Side chains at the interface of an acylphosphatase minibinder

Our target is an acylphosphatase from Pseudomonadota, a small enzyme that hydrolyses acyl phosphates. Against it we have a minibinder of 78 residues.

Target sequence: MSEHRSVAIIVRGRVQGVGYRAWTKGVAEARGLAGTVRNRQDGSVEAHLAGPAEAVAAVIEACRQGPPGARVEDLTVSDRAASSPAAGTRGVQILPTA

Starting binder sequence: QRPPIDAEPHLSAKRLADGRVRISLGLEGDDFDAYFEVVAPARERVRVAELFLRLIEREYRRPVSRALARRIRRFFHR

A model of the two together, with the target as the first chain:
């Protein structure tokens, strides 16, 4: 039985203003993940991703590089208790800056 | 009434081992967030600039600003 994983990721560095959120949405959706991504006011990018554990791990590794305009300096991962994104939602939603 | 799309574009072009070029555009503002990536022959890079401009305008149903269009085109004409 494939393992389900839900994570919160905080990415720091030159990661805002470079298309990081749209890039993350694309990479995560290509792997069948659901969740959210948004800029934080402290300059970091926050993502909440859920799906098959192998896909989550692969997207985390991709996020360490980011899109070509990004310079990732730090990435932290926290596992989350399983919780549904909004019902009927497929894929990754870009949320307002918090 | 929405203003034209304007922001600092983040453009990259990387030559691949087979001679093609991977070209990317990252762009975000208050109400848009875009990333586009294309692999194309090196001789088609000017055509890629026009493709990116068209994709932005189709995705957001707004014209790109003259400043943004100029910045994108200049990247590919160097």
């Amino acid at each position: 039985m494939s393992e389900h994983r839900s994570v919160a990721i905080i990415v720091r560095g030159r990661v805002q203003g470079v298309g990081y959120r749209a890039w993350t949405k694309g990479v995560a959706e290509a792997r069948g993940l659901a969740g959210t991504v948004r800029n934080r006011q402290d300059g970091s990018v926050e993502a909440h991703l859920a799906g098959p554990a192998e896909a989550v791990a692969a997207v985390i590794e991709a996020c360490r590089q980011g899109p070509p305009g990004a310079r990732v300096e730090d990435l932290t991962v926290s596992d989350r208790a399983a919780s549904s994104p909004a019902a009927g939602t497929r894929g990754v939603q870009i949320l307002p800056t918090a | 009434q929405r203003p034209p799309i304007d922001a600092e574009p983040h453009l990259s072009a990387k030559r691949l081992a087979d001679g093609r070029v991977r070209i990317s555009l990252g762009l975000e503002g208050d109400d848009f967030d875009a990333y586009f990536e294309v692999v194309a022959p090196a001789r088609e890079r000017v055509r890629v600039a026009e493709l990116f401009l068209r994709l932005i305008e189709r995705e957001y149903r707004r014209p790109v600003s003259r400043a943004l269009a100029r910045r994108i085109r200049r990247f590919f004409h160097r």

The site centres on the target's loop from Gln16 to Gly19 and the helix that follows, carrying Tyr20, Arg21, Ala22 and Trp23. Nearby are Asn39, on a strand, and a loop containing Pro67 and Pro68. The binder meets this surface with three strands: His10 and Ser12 on the first, Glu28 on the second, and Asp33 and Tyr35 on the third.

Every structure and outcome here is computed, with no assay behind it. Each trial makes one or more changes to the binder and is compared with the template, the best design up to that point.

Trial 1. We begin with E28A/D33Y, which ranks worse than the template. The binder's Glu28 makes hydrogen bonds to the target's Asn39 and to the backbone of Gly17 and Gly19. Its Asp33 packs against the target's Arg21, Ala22 and Ile94 and hydrogen-bonds to the Ala22 backbone. Both acids form salt bridges with Arg21, and neither replacement can. The variant has no reliable placement on the target, so we cannot read its contacts or divide the blame.

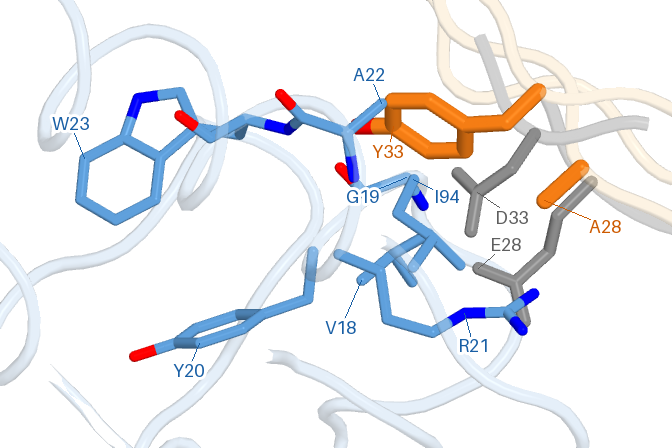
E28A/D33Y laid onto the template's pose near the target's Gly19, Arg21 and Ala22, with old side chains gray, new ones orange and target residues blue. Here and below, any dashes link polar atoms that lie close in one sampled model; some don't hold up in repeat predictions, and the text doesn't count them.

Trial 2. D33Y alone is predicted to diminish binding, and again the complex is uncertain. Aspartate is short and negative, well suited to sitting beside the target's Arg21 while reaching the backbone of Ala22. A large, neutral ring probably cannot do either job in the same space.

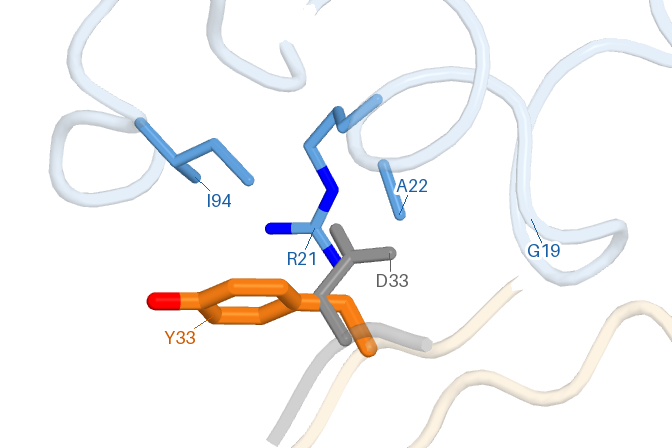
D33Y beside the target's Gly19, Arg21, Ala22 and Ile94.

Trial 3. The pair K14E/E28Q comes out behind, with no dependable pose. The binder's Lys14 has no persistent contact with the target, whereas Glu28 has its hydrogen bonds and its salt bridge to Arg21. That makes position 28 the likelier cause, though the pair cannot prove it.

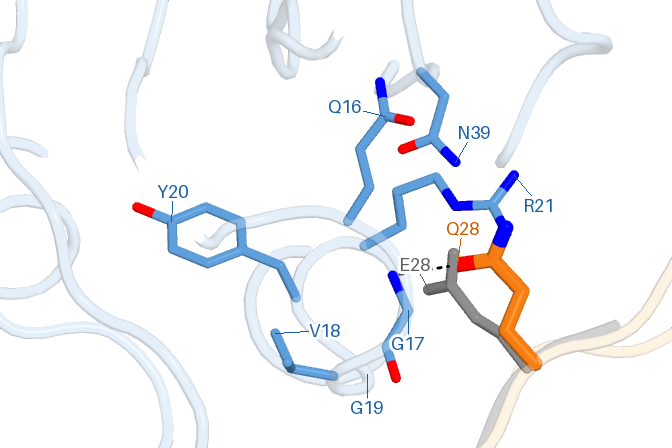
E28Q with the target's Gly17, Gly19, Arg21 and Asn39.

Trial 4. Now take E28Q by itself: a predicted loss, and the binder again cannot be placed with confidence. Glutamine has nearly the shape of glutamate and can still form hydrogen bonds, but it is neutral. We can infer that this template depends on the charge at 28, presumably for pairing with the target's Arg21.

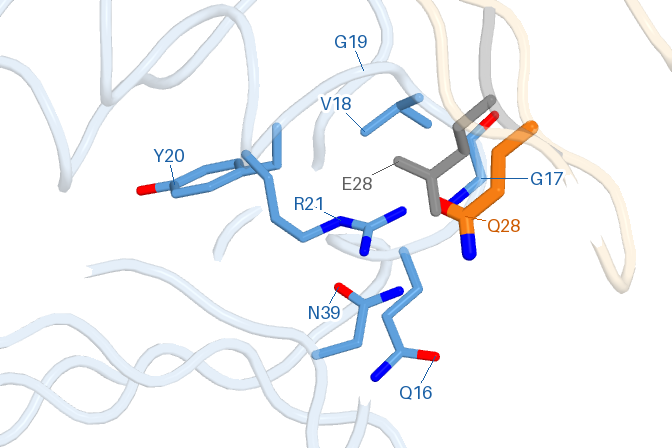
E28Q beside the target's Gln16 to Arg21 stretch and Asn39.

Trial 5. G26P/E28W/Y35Q ranks worse. In the template, the binder's Gly26 grazes the target's Val18 and Gly19, while Tyr35 packs against Ala22, Trp23, Pro67 and Pro68. The variant puts a proline into a strand, trades an acid for a bulky ring and removes the aromatic group from that nonpolar patch. Any of these could be harmful, and no trustworthy pose emerges to tell them apart.

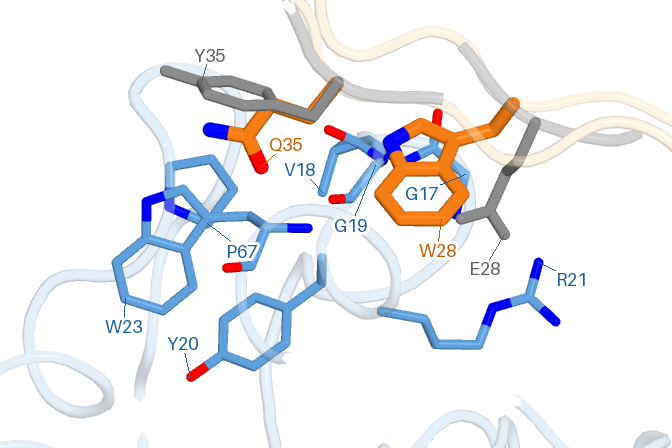
E28W and Y35Q laid onto the template's pose, with the target's Gly17, Arg21, Trp23 and Pro67.

Trial 6. With K14E/E28D, the prediction is about level with the template. The binder's Asp28 still packs on the target's Gly17, hydrogen-bonds to its backbone and pairs with Arg21. The shorter side chain gives up the bonds to Gly19 and Asn39, and the binder's Ser12 loses its packing on Pro68. Position 14 stays out of contact. Set beside trial 3, this suggests that charge at 28 matters more here than reach. We keep the starting template.

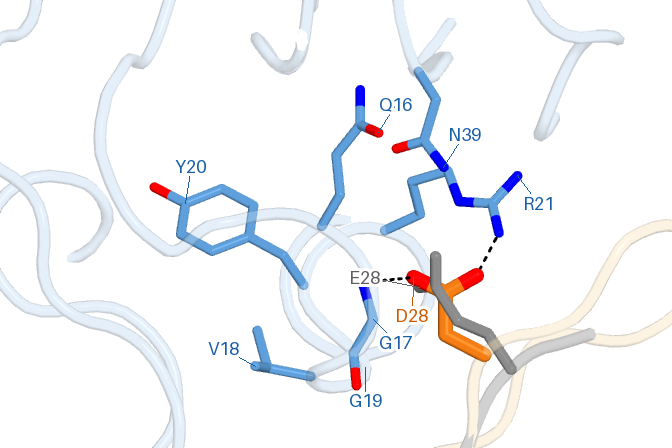
E28D with the target's Gly17, Gly19, Arg21 and Asn39.

Trial 7. G26Q/D33Q is a predicted loss, leaving the binder's position unresolved. Glutamine at 33 cannot reproduce the aspartate's salt bridge to the target's Arg21. Glutamine at 26 adds bulk where glycine just brushes Val18 and Gly19. Lost charge and crowding are both plausible explanations.

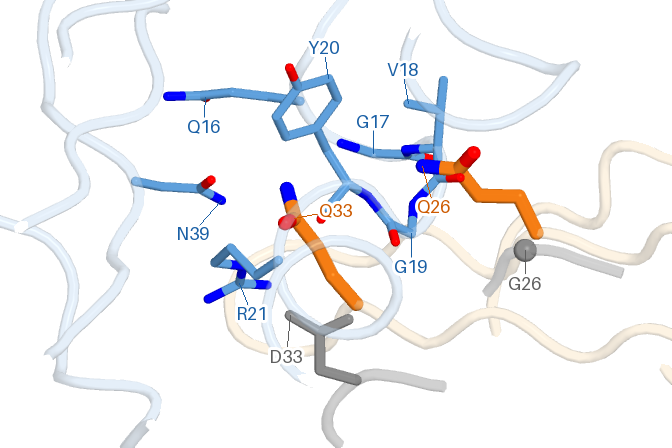
G26Q and D33Q laid onto the template's pose, near the target's Val18, Gly19 and Arg21.

Trial 8. Y60L leaves the ranking essentially unchanged. This position is in the binder's first helix, and neither tyrosine nor leucine makes a lasting contact with the target. The change is not kept.

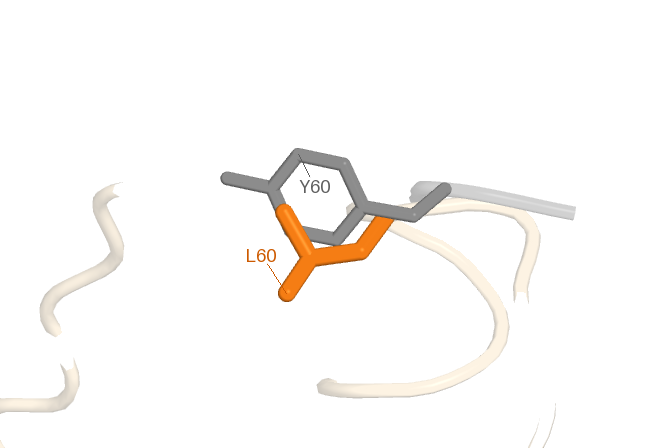
Y60L, with no target residue close enough to draw.

Trial 9. A67R also draws level. It adds a long, positive side chain to the binder's second helix, but arginine, like the alanine before it, finds no steady partner on the target. The template stays as it is.

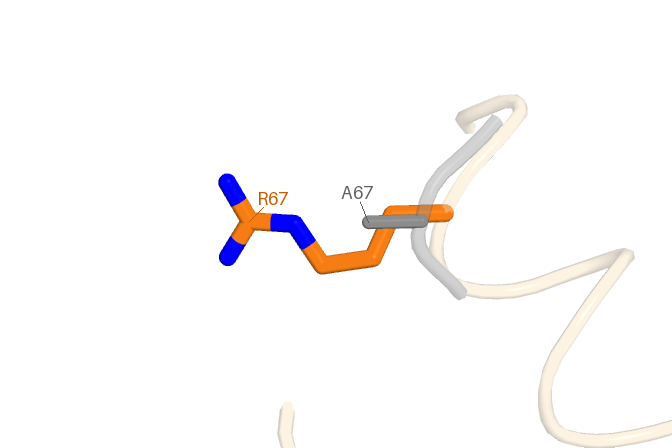
A67R, with no target residue within drawing range.

Trial 10. H10L comes out behind in the prediction, without a credible pose. The binder's His10 packs on the target's Val18 and hydrogen-bonds to the backbone of Gly17. Leucine offers a nonpolar surface but no side-chain hydrogen bond, so this template may need the polar contact or the flat shape of the ring.

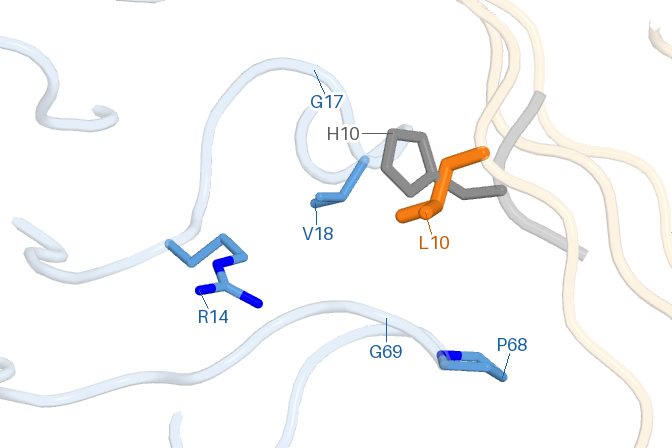
H10L near the target's Gly17, Val18, Pro68 and Gly69.

Trial 11. L27Y/D33M/A34M ranks worse, and the complex is poorly defined. The binder's Leu27 lightly touches the target's Gly19, and Ala34 skims Gly19 and Ala22. Both become larger, while methionine at 33 removes the acid facing Arg21. That fits the earlier losses involving Asp33, although all three changes could contribute.

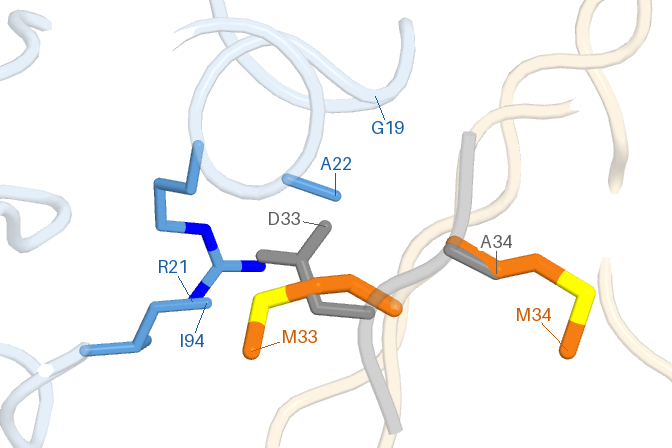
D33M and A34M beside the target's Gly19, Arg21, Ala22 and Ile94.

Trial 12. G29V/F32E gives a large predicted gain. The changed residues themselves do little at the interface: position 29 loses a glancing contact with the target's Arg21, and position 32 picks one up. The new interactions come from the binder's Asp31, in the loop between them. It now forms a salt bridge with Arg21, hydrogen-bonds to that residue through its own backbone, and bonds to the backbone of the target's Thr97. Meanwhile Glu28 lets go of Gly19. The pair probably reshapes the loop so that an existing acid can engage, but we cannot credit either change alone. This becomes the template.

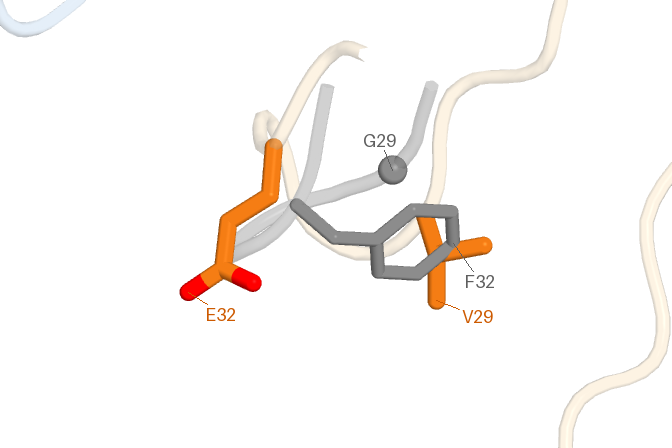
G29V/F32E, with no target residue near enough to be drawn.

Trial 13. We return to E28Q, and on this template it ranks about the same. The binder's Gln28 keeps the packing and backbone hydrogen bond at the target's Gly17, and a hydrogen bond to Arg21 replaces the salt bridge. Why the difference from trial 4? A reasonable inference is that, with Asp31 now pairing with Arg21, the charge at 28 has become dispensable. The template is unchanged.

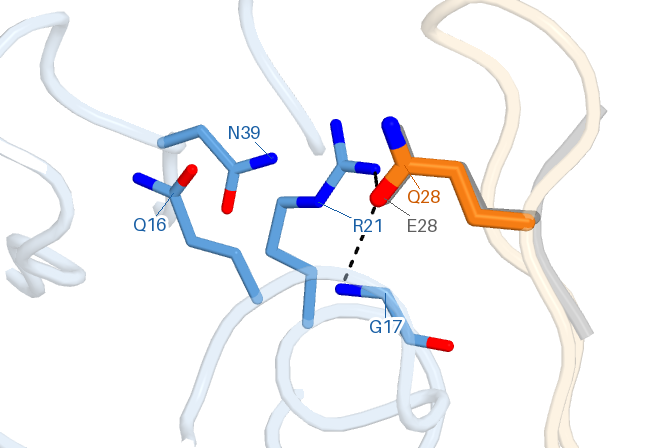
E28Q with the target's Gln16, Gly17, Arg21 and Asn39.

Trial 14. E28Q/R66P/L68F is predicted to boost binding. The binder's Gln28 holds the target's Gly17 and Arg21 as in the previous trial, and also hydrogen-bonds to Asn39. Positions 66 and 68, in the binder's second helix, have no sustained target contact before or after. Since E28Q alone makes no clear difference, the helix changes seem to contribute, perhaps through the binder's own fold, but the contacts do not show how. All three go into the template.

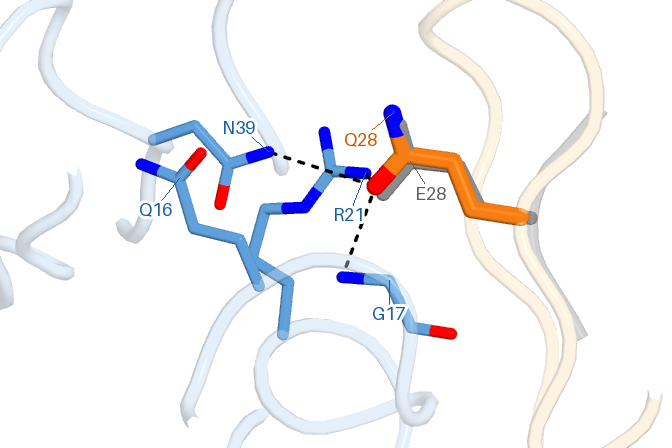
E28Q among the target's Gln16, Gly17, Arg21 and Asn39.

Trial 15. S24V/D33Q falls far behind, with no convincing placement. In this template the binder's Ser24 packs on the target's Pro68. Asp33 packs on Gly19, Arg21 and Ala22, pairs with Arg21, and hydrogen-bonds to the backbone of Tyr20, Arg21 and Ala22. Backbone NH groups at the start of a helix are a natural home for a carboxylate, and a longer, neutral glutamine is probably a poor substitute. Valine at 24 may add to the loss.

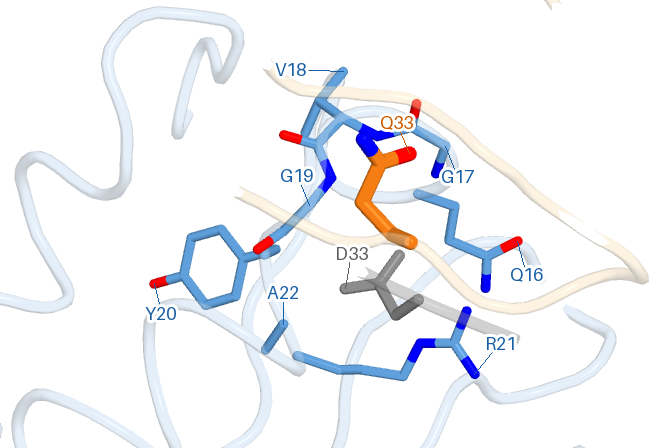
D33Q laid onto the template's pose, by the target's Gly19, Tyr20, Arg21 and Ala22.

Trial 16. K14E on its own is neither a predicted gain nor a loss. The charge is reversed on the binder's first strand, but neither side chain keeps contact with the target. An extra acid apparently achieves little without a partner, and we leave it out.

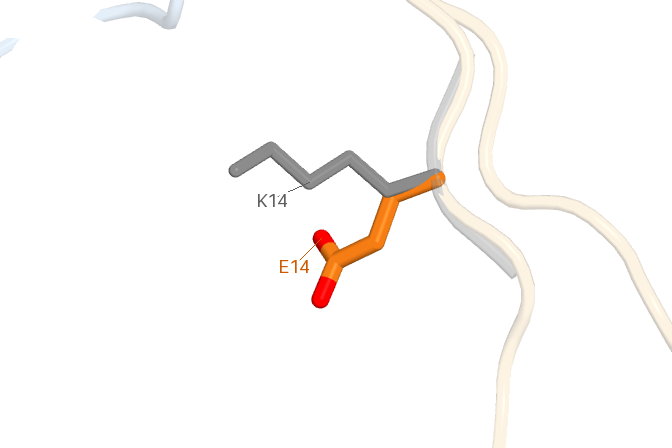
K14E, with no target residue close enough to show.

Trial 17. Y60L, applied to the current template, comes out ahead. Leucine at 60 still makes no steady target contact, but the binder's His10 gains packing on the target's Gly69. The smaller helix residue may let the sheet settle differently, though the contacts do not establish that link. A change that was neutral in trial 8 now joins the template.

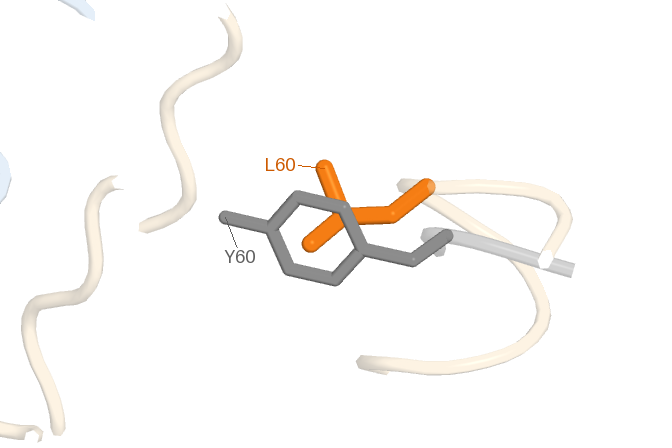
Y60L, with no target residue in range of the close-up.

Trial 18. L27Y/D33K ranks far worse, and no reliable pose remains. The binder's Leu27 only skirts the target's Val18 and Gly19, and tyrosine adds bulk there. Lysine at 33 replaces the acid with a positive charge, facing Arg21 and the backbone at the start of the helix. Repulsion and lost hydrogen bonds are the likely explanation, although the tyrosine's share is unknown.

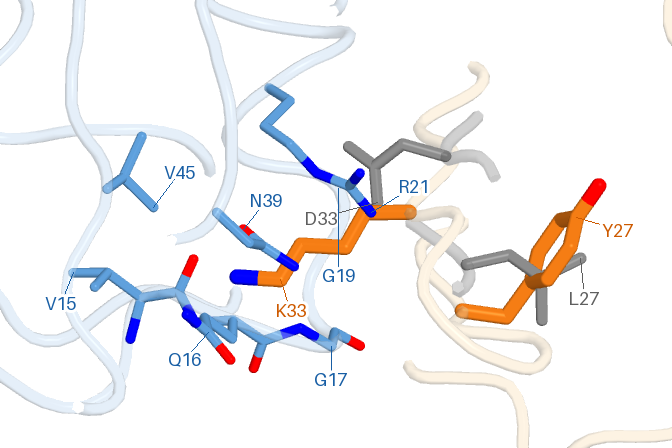
L27Y/D33K laid onto the template's pose, near the target's Gly17, Gly19, Arg21 and Asn39.

The best design overall is the one from trial 17, carrying E28Q/G29V/F32E/Y60L/R66P/L68F. It ranks far better than the start, and its interface is predicted with confidence.

Final binder sequence: QRPPIDAEPHLSAKRLADGRVRISLGLQVDDEDAYFEVVAPARERVRVAELFLRLIERELRRPVSPAFARRIRRFFHR

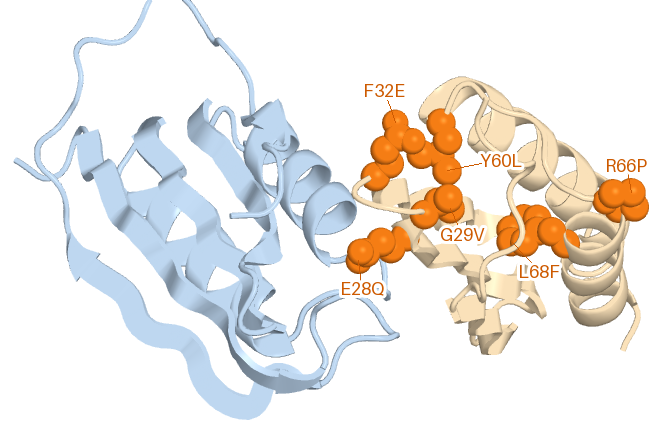
The final complex, with the target pale blue, the binder pale orange and the side chains that differ from the start as orange spheres.

So what does this target want? The predictions favor short acids around its Arg21. The binder's Asp33 pairs with that arginine and bonds to the backbone from Tyr20 to Ala22, while Asp31 links Arg21 to Thr97. Val29 and Glu32, taken together, appear to bring Asp31 into play. Position 28 calls for a polar side chain that reaches the target's Gly17 and Arg21: an acid in the starting design, with glutamine acceptable once Asp31 is engaged.

Beside this polar centre, the modelled interface has the binder's Tyr35 on the target's Ala22, Trp23, Pro67 and Pro68, with Ser12 on Pro68 and His10 on Gly69. An aromatic ring at 35 and histidine at 10 look worth preserving, although Tyr35 is never changed alone.

The predictions argue against replacing Asp33, since every variant that does so ranks worse, and against removing the charge at 28 before another acid supports Arg21. Larger residues at 26, 27 and 34 are suspect, but appear only alongside other changes. Judge each change on its own template, because even one away from the interface can be neutral in one design and a predicted gain in another.